# Fitting a minibinder to a DUF1579 protein

The binder covers a broad stretch of beta strands and adjoining loops, where aromatic side chains lie among glycines and polar groups. This surface belongs to a DUF1579 domain-containing protein from Bacteroidota.

Target: MTGRLILSFALIFSFGGLNAQSGAACKCCEAAFRQFDFWVGDWETTANGQLAGTNHIVVMQDSCVIQENWISAGGQYTGTSYNFYDPQEKKWHQTWVDNQGGSLLLTGGLENGSMVMYSGEMTNQAGKPYTNRITWTPNPDGTVRQLWEASTDGGATWKPLFDGLYTRKMSNK

Starting binder, 78 residues: MKVDLEGWDEEEVLFFAAAQLSINEFDLAVAYVLDDDPEAYEELLRKFEEKSRNGKYDKEIFDSIVRELKKIIEEKEK

Predicted starting complex, target first:
Amino acid sequence: MTGRLILSFALIFSFGGLNAQSGAACKCCEAAFRQFDFWVGDWETTANGQLAGTNHIVVMQDSCVIQENWISAGGQYTGTSYNFYDPQEKKWHQTWVDNQGGSLLLTGGLENGSMVMYSGEMTNQAGKPYTNRITWTPNPDGTVRQLWEASTDGGATWKPLFDGLYTRKMSNK
Amino acid sequence: MKVDLEGWDEEEVLFFAAAQLSINEFDLAVAYVLDDDPEAYEELLRKFEEKSRNGKYDKEIFDSIVRELKKIIEEKEK
Repeated sequence: MTGRLILSFALIFSFGGLNAQSGAACKCCEAAFRQFDFWVGDWETTANGQLAGTNHIVVMQDSCVIQENWISAGGQYTGTSYNFYDPQEKKWHQTWVDNQGGSLLLTGGLENGSMVMYSGEMTNQAGKPYTNRITWTPNPDGTVRQLWEASTDGGATWKPLFDGLYTRKMSNK
Repeated sequence: MKVDLEGWDEEEVLFFAAAQLSINEFDLAVAYVLDDDPEAYEELLRKFEEKSRNGKYDKEIFDSIVRELKKIIEEKEK
């Protein structure tokens, strides 16, 4: 009568450590909250091959918030955004604020594998209405495209304004 | 950091420039691109010239932007 596996106790210790750390009470670990994770990281952003800025994007608030930290290539313009999923609305929101007193509020969600957000109706310097649409698309090579478009005809047509490519930075050593 | 904006489309120059200043400069660029507002170009140029003189911004990037914006304005005058 010999059947006790001493190896069971070693597995229990390994299992217990992972189980206690990884899964309990993670409200924002559900799939809908993770839809924008492809944008998390340290990035260089280029437009037509020229550096436009860098973006340090982190998860915070127990995974409920994705925080963006933009630094323009010129070095003095910076901004921050908070990005979050509202499960009651089933919508994503971004609140952007910059160091020049500007702000932008976006609402949207995942469409065909891209994050698509809208500003609602804005008014330009000439007093005319327009709407912004910003689309983040994860590429298979690990880059992210950020396409900023505007419409002056209620969304019937869209004109590209900024076409940024996010490429992951090398680790600093 | 060196940038080379030579040969870029007007829109590319404008929105690259706006990304260096503020979210509000996107409104000026939109007014030019979508509403053909030449005063928006001149306002952007004035802002870049001011910032270039300030000495707090990357001079190479801002001087490149000023050069391309001046070319655009000159082309539209004739």

All structures and binding effects here are computed predictions, not measurements. Each mutant is built from and compared with the working design, the best binder so far. Target residues are labelled as such; all others are the binder's.

## 1. Q20Y+L28Y+K56N

Q20 hydrogen-bonds to the backbone of target A52, A73 and G74; L28 touches target Q125, and K56 target Q76. After these mutations, how well does the binder bind?

Prediction: Probably less well. Y20 keeps only the bond to target A73, a plausible cost, though the other mutations may contribute.

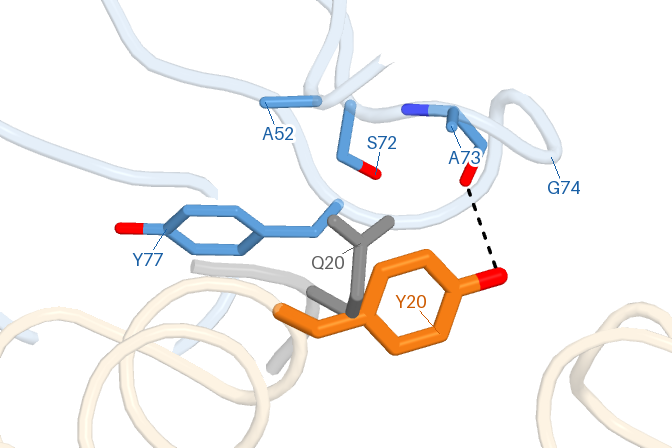
Q20Y near target A52, A73 and G74, with the old side chain gray, the new orange and target residues blue. Dashes in these pictures mark polar contacts in a single prediction; the text goes by what most predictions agree on, which may be fewer bonds.

## 2. S22L

Loop residue S22 rests against target Y77 and Q100. Say we put leucine there: gain, loss or no real change?

Prediction: A large loss. No reliable bound arrangement emerges; leucine may be too bulky.

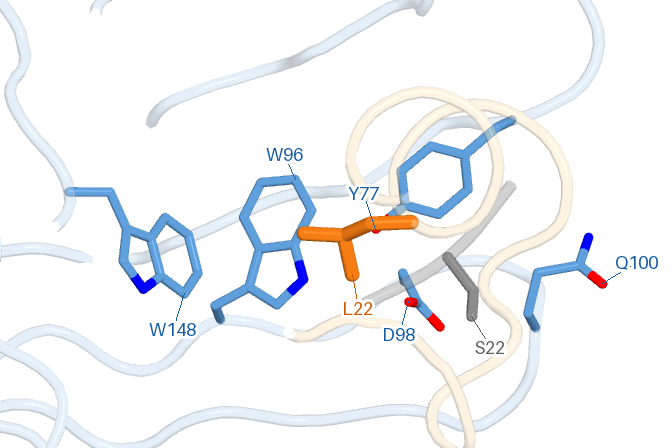
S22L overlaid on the working design's pose, near target Y77 and Q100.

## 3. A19L+S22N+I23Q

A19 grazes the target and S22 meets target Y77 and Q100. In helix 2, I23 nestles against target G102, L104 and W148. Is this mutant an upgrade or a downgrade?

Prediction: A downgrade. L19 reaches target F162, but Q23 loses isoleucine's packing and backbone hydrogen bonds, suggesting that a polar side chain suits this hydrophobic patch poorly.

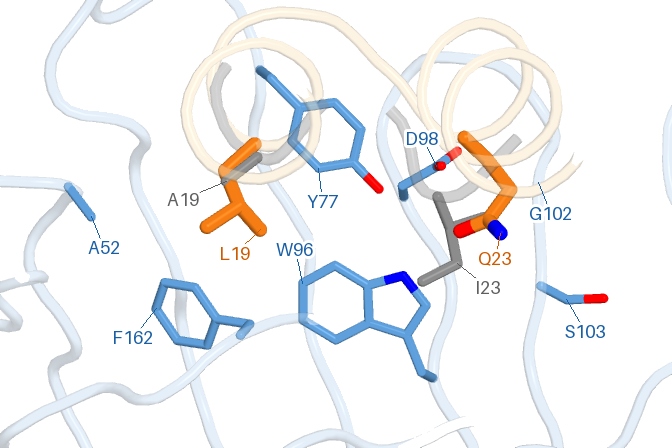
I23Q and A19L near target Y77, D98 and F162.

## 4. S22N

Only S22, beside target Y77 and Q100, changes. Should we expect to keep, gain or lose binding?

Prediction: Likely to lose it. N22 retains those neighbours, but I23 loses its backbone bonds to target Y77 and D98. A larger side chain apparently disturbs this loop.

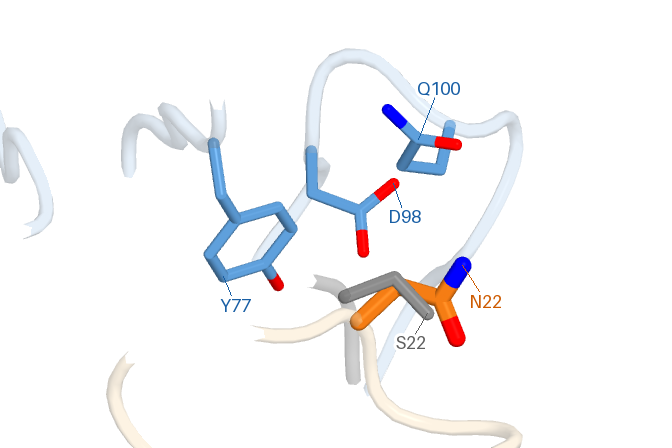
S22N near target Y77, D98 and Q100.

## 5. Q20F+L21H+Y57T

Q20 bonds to target backbone, L21 skims target Y77 and Q100, and Y57 leans on target Q76. What outcome is expected relative to the working design?

Prediction: Likely much impaired, with no dependable placement on the target. Phenylalanine cannot reproduce glutamine's hydrogen bonds, which may be partly responsible.

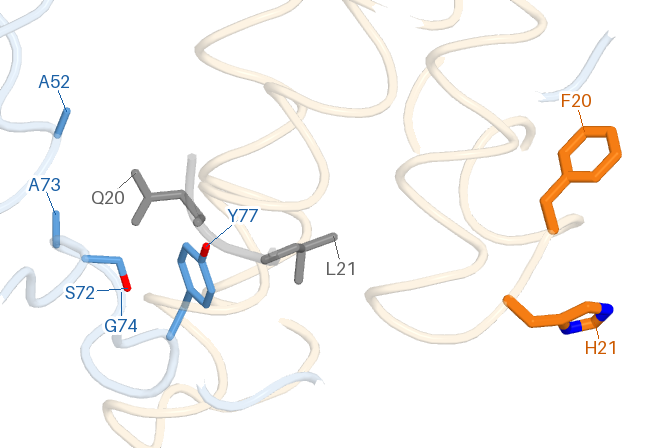
Q20F and L21H overlaid on the working design's pose, near target A73 and Y77.

## 6. Q20N+D27W+L34D

Q20 bonds to target backbone and D27 to target Y130; L34 covers target A150, T152 and K159. In what direction, if any, would binding move?

Prediction: Downward. W27 packs broadly, reaching target L104 and W148, but N20 bonds only to target G74 and D34 nearly loses contact. Those losses probably outweigh the added packing.

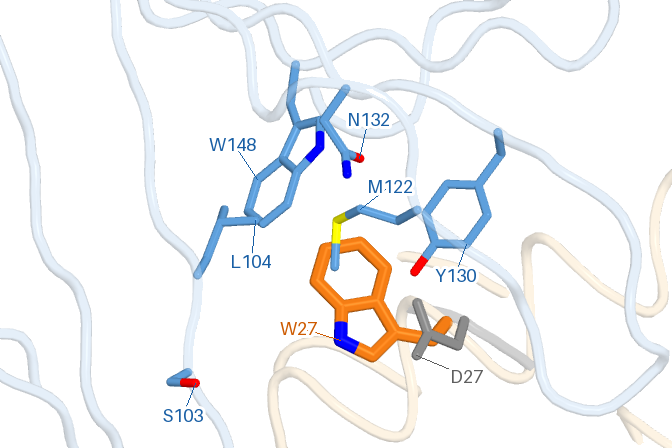
D27W near target L104, Y130 and W148.

## 7. Q20I

From helix 1, Q20 links the backbone of target A52, A73 and G74. With isoleucine instead, how well does the binder bind?

Prediction: Probably less well. I20 touches target A73 and bonds through its own backbone to target S72, apparently a poor substitute for glutamine's amide.

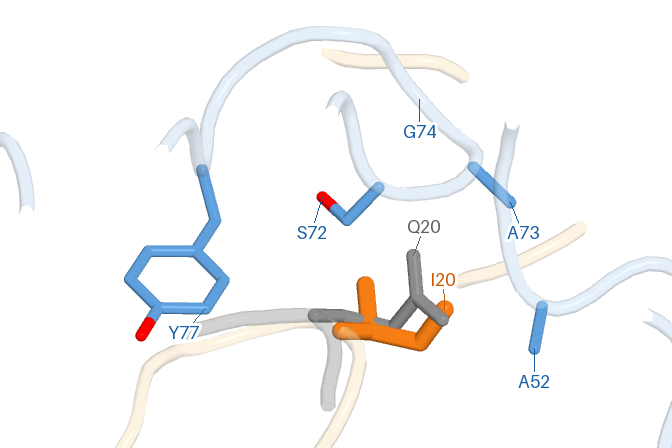
Q20I near target S72 and A73.

## 8. F26W+D58Q+I61W

F26 contacts target W148, D58 pairs backbones with target G74, and I61 touches target A73. Say we replace all three: gain, loss or no real change?

Prediction: Loss. Both tryptophans widen their contacts, but the loop's backbone bonds to target G74 and Q76 disappear, which may matter more.

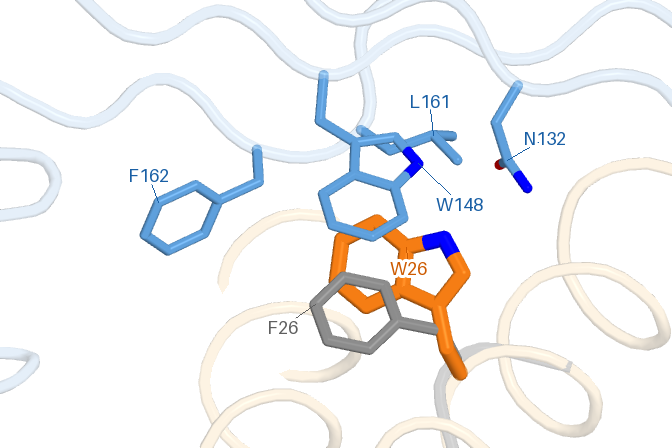
F26W near target W148, L161 and F162.

## 9. L21Y

Loop residue L21 only brushes target Y77 and Q100. Is tyrosine an upgrade or a downgrade?

Prediction: A large upgrade, and the new working design. Y21 remains peripheral. Elsewhere, V30 gains target A150 and D58 gains target Q76, while K56 loses a backbone bond. These shifts do not readily explain the gain's size.

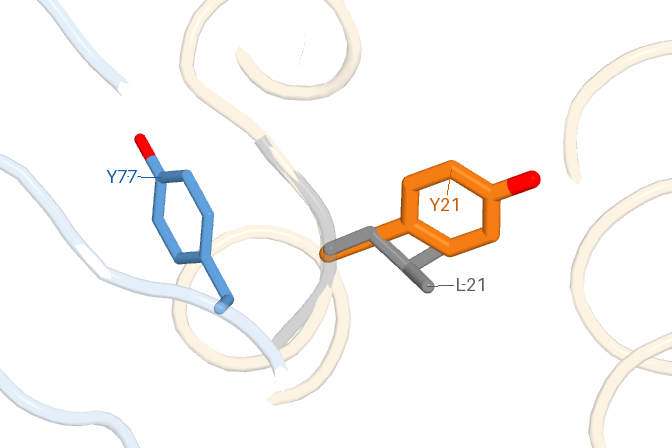
L21Y near target Y77.

## 10. N24S+F26M+I61L

N24 grazes target G102, F26 sits against target W148 and F162, and I61 meets target A73. Should this mutant keep, gain or lose binding?

Prediction: Likely to lose a great deal. M26 retains only target W148, while S24 and L61 make little or no contact and D58 loses packing. Loosening at several sites may add up.

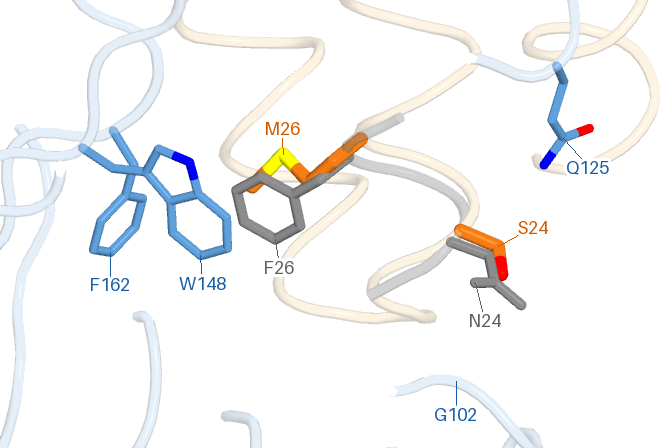
F26M and N24S near target G102, W148 and F162.

## 11. D4N+L34A+I61L

D4's backbone bonds to target Q50; L34 covers target A150, T152 and K159; I61 touches target A73. How should binding compare with the working design?

Prediction: Likely much impaired. N4 loses the bond, A34 reaches only target T152, and L61 hardly engages. Thinner hydrophobic packing is a plausible contributor.

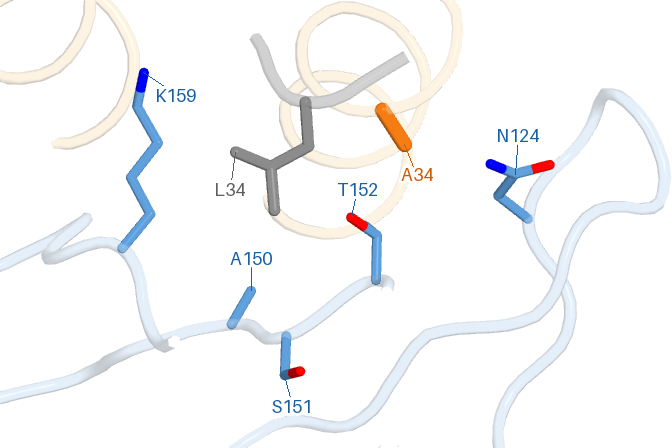
L34A near target A150, T152 and K159.

## 12. Q20D

Q20 still bonds to the backbone of target A52, A73 and G74. Which way, if any, would aspartate move binding?

Prediction: Sharply downward, with no convincing complex. Aspartate is shorter, charged and cannot donate side-chain hydrogen bonds, so it probably matches backbone carbonyls badly.

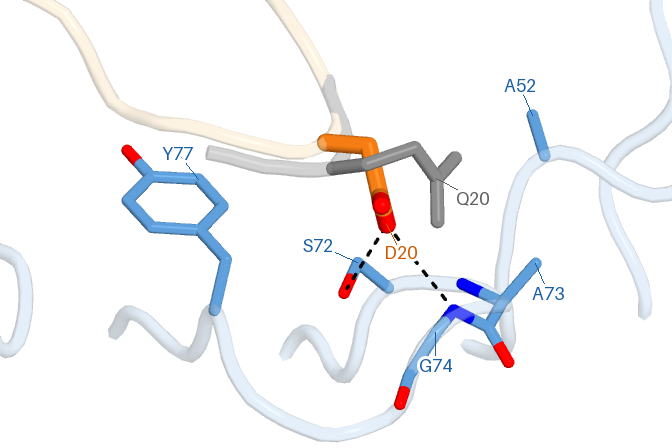
Q20D overlaid on the working design's pose, near target A52, A73 and G74.

## 13. F15S+F26M+Y57Q

F15, in helix 1, lies against target L161, F26 against target W148 and F162, and Y57 against target Q76. After these mutations, how well does the binder bind?

Prediction: Probably better; this becomes the working design. S15 hydrogen-bonds to target D163's backbone, M26 contacts target W148 and L161, and Q57 meets target G74. E12 also bonds to target N48. The new polar contacts may help, but no mutation is tested alone.

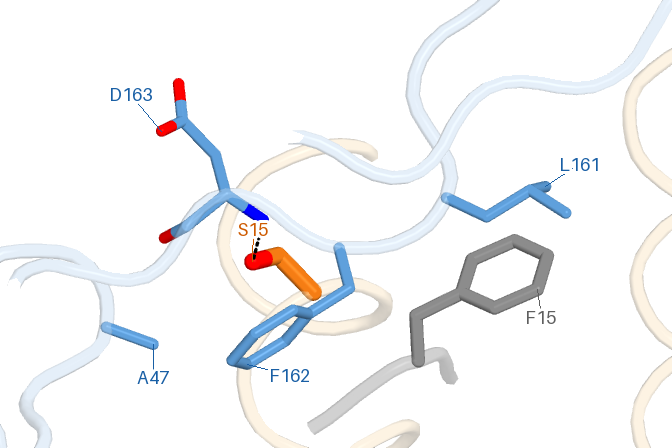
F15S near target L161 and D163.

## 14. E12Q+F16Y+Q57Y

E12 bonds to target N48; F16 covers target A47, Q50 and A52; Q57 touches target G74. Say we make these swaps: gain, loss or no real change?

Prediction: No real change, so the working design stays. Y16 adds a bond to target L51's backbone while Q12 loses its bond, possibly an even trade.

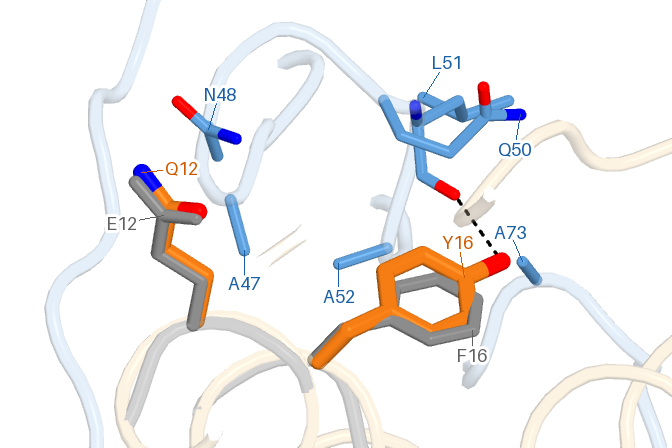
F16Y and E12Q near target N48, Q50 and L51.

## 15. F16Y+Y21L+Q57Y

F16 again starts against target A47, Q50 and A52, and Q57 against target G74; Y21 skims target Y77. Upgrade or downgrade?

Prediction: An upgrade, carried forward as the working design. Y16 bonds to target L51's backbone, Y57 contacts target G75 and Q76, and Q20 recovers a bond to target G74 lost in mutant 13. Keeping E12 or restoring L21 could explain the difference from mutant 14.

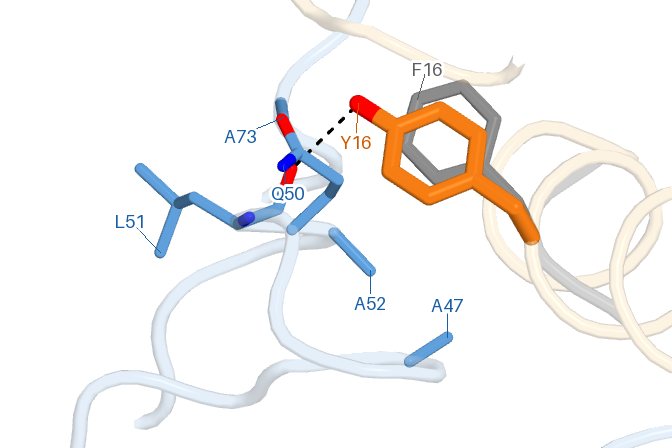
F16Y near target Q50, L51 and A52.

## 16. E11K+S22N+S52A

E11 touches target P160, S22 meets target Y77 and Q100, and S52 has no lasting contact. Is binding expected to hold, rise or fall?

Prediction: Likely to fall steeply. K11 disengages, and A19 loses a backbone bond to target S72. N22 keeps its neighbours but probably contributes, given mutant 4.

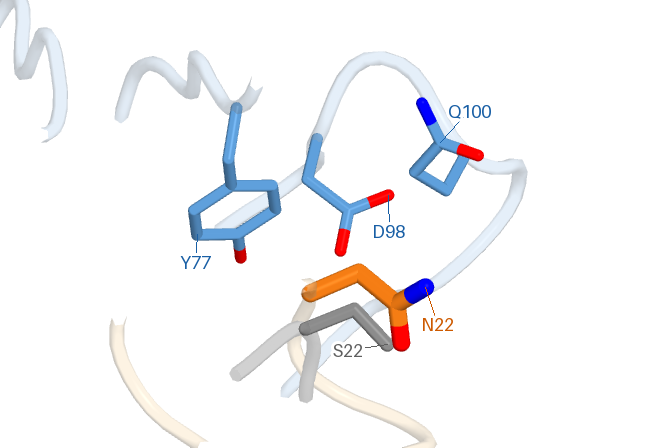
S22N near target Y77, D98 and Q100.

## 17. D9T+E12Q+I61L

D9 has no lasting contact, E12 bonds to target N48, and I61, in helix 4, meets target A73 and G74. What outcome is expected?

Prediction: Likely comparable, leaving the working design in place. T9 stays unengaged, and Q12 and L61 preserve their predecessors' contacts, which probably explains the tie.

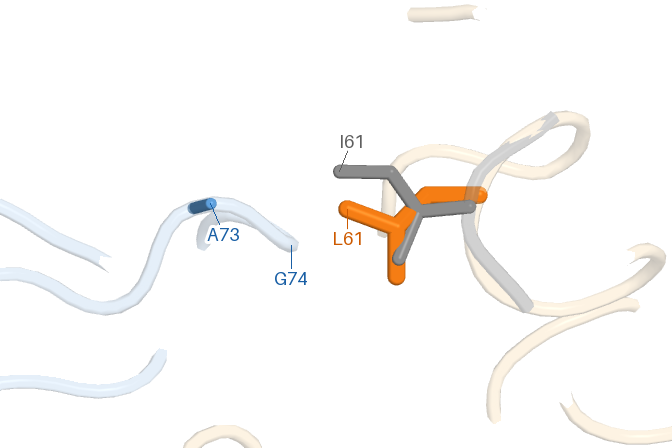
I61L near target A73 and G74.

## What does this target want from a binder?

The best design is mutant 15, predicted to bind far better than the start. With positions 21 and 57 restored, its net change is F15S+F16Y+F26M.

Final binder: MKVDLEGWDEEEVLSYAAAQLSINEMDLAVAYVLDDDPEAYEELLRKFEEKSRNGKYDKEIFDSIVRELKKIIEEKEK

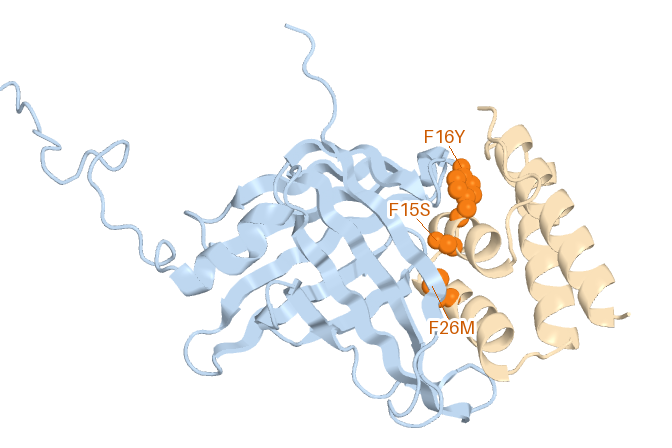
The final complex, with the target pale blue, the binder pale orange and side chains that differ from the start as orange spheres.

The predictions favor hydrogen bonds to exposed target backbone. Glutamine at 20 has the clearest support, since every mutant replacing it fares worse. S15 and Y16 add similar bonds, though both arrive alongside other mutations. Position 22 favors small serine, apparently letting I23's backbone reach target Y77 and D98.

They also favor hydrophobic side chains along helix 2: I23 against target L104 and W148, M26 against target W148 and L161, and L34 against target A150 and T152. The loop at 56–58 is best left bonded to target G74 and Q76.

The changes to avoid, on these predictions, are replacing Q20, enlarging S22 and, less certainly, making 23 polar or 34 small or charged. Extra bulk does not appear to repay lost hydrogen bonds.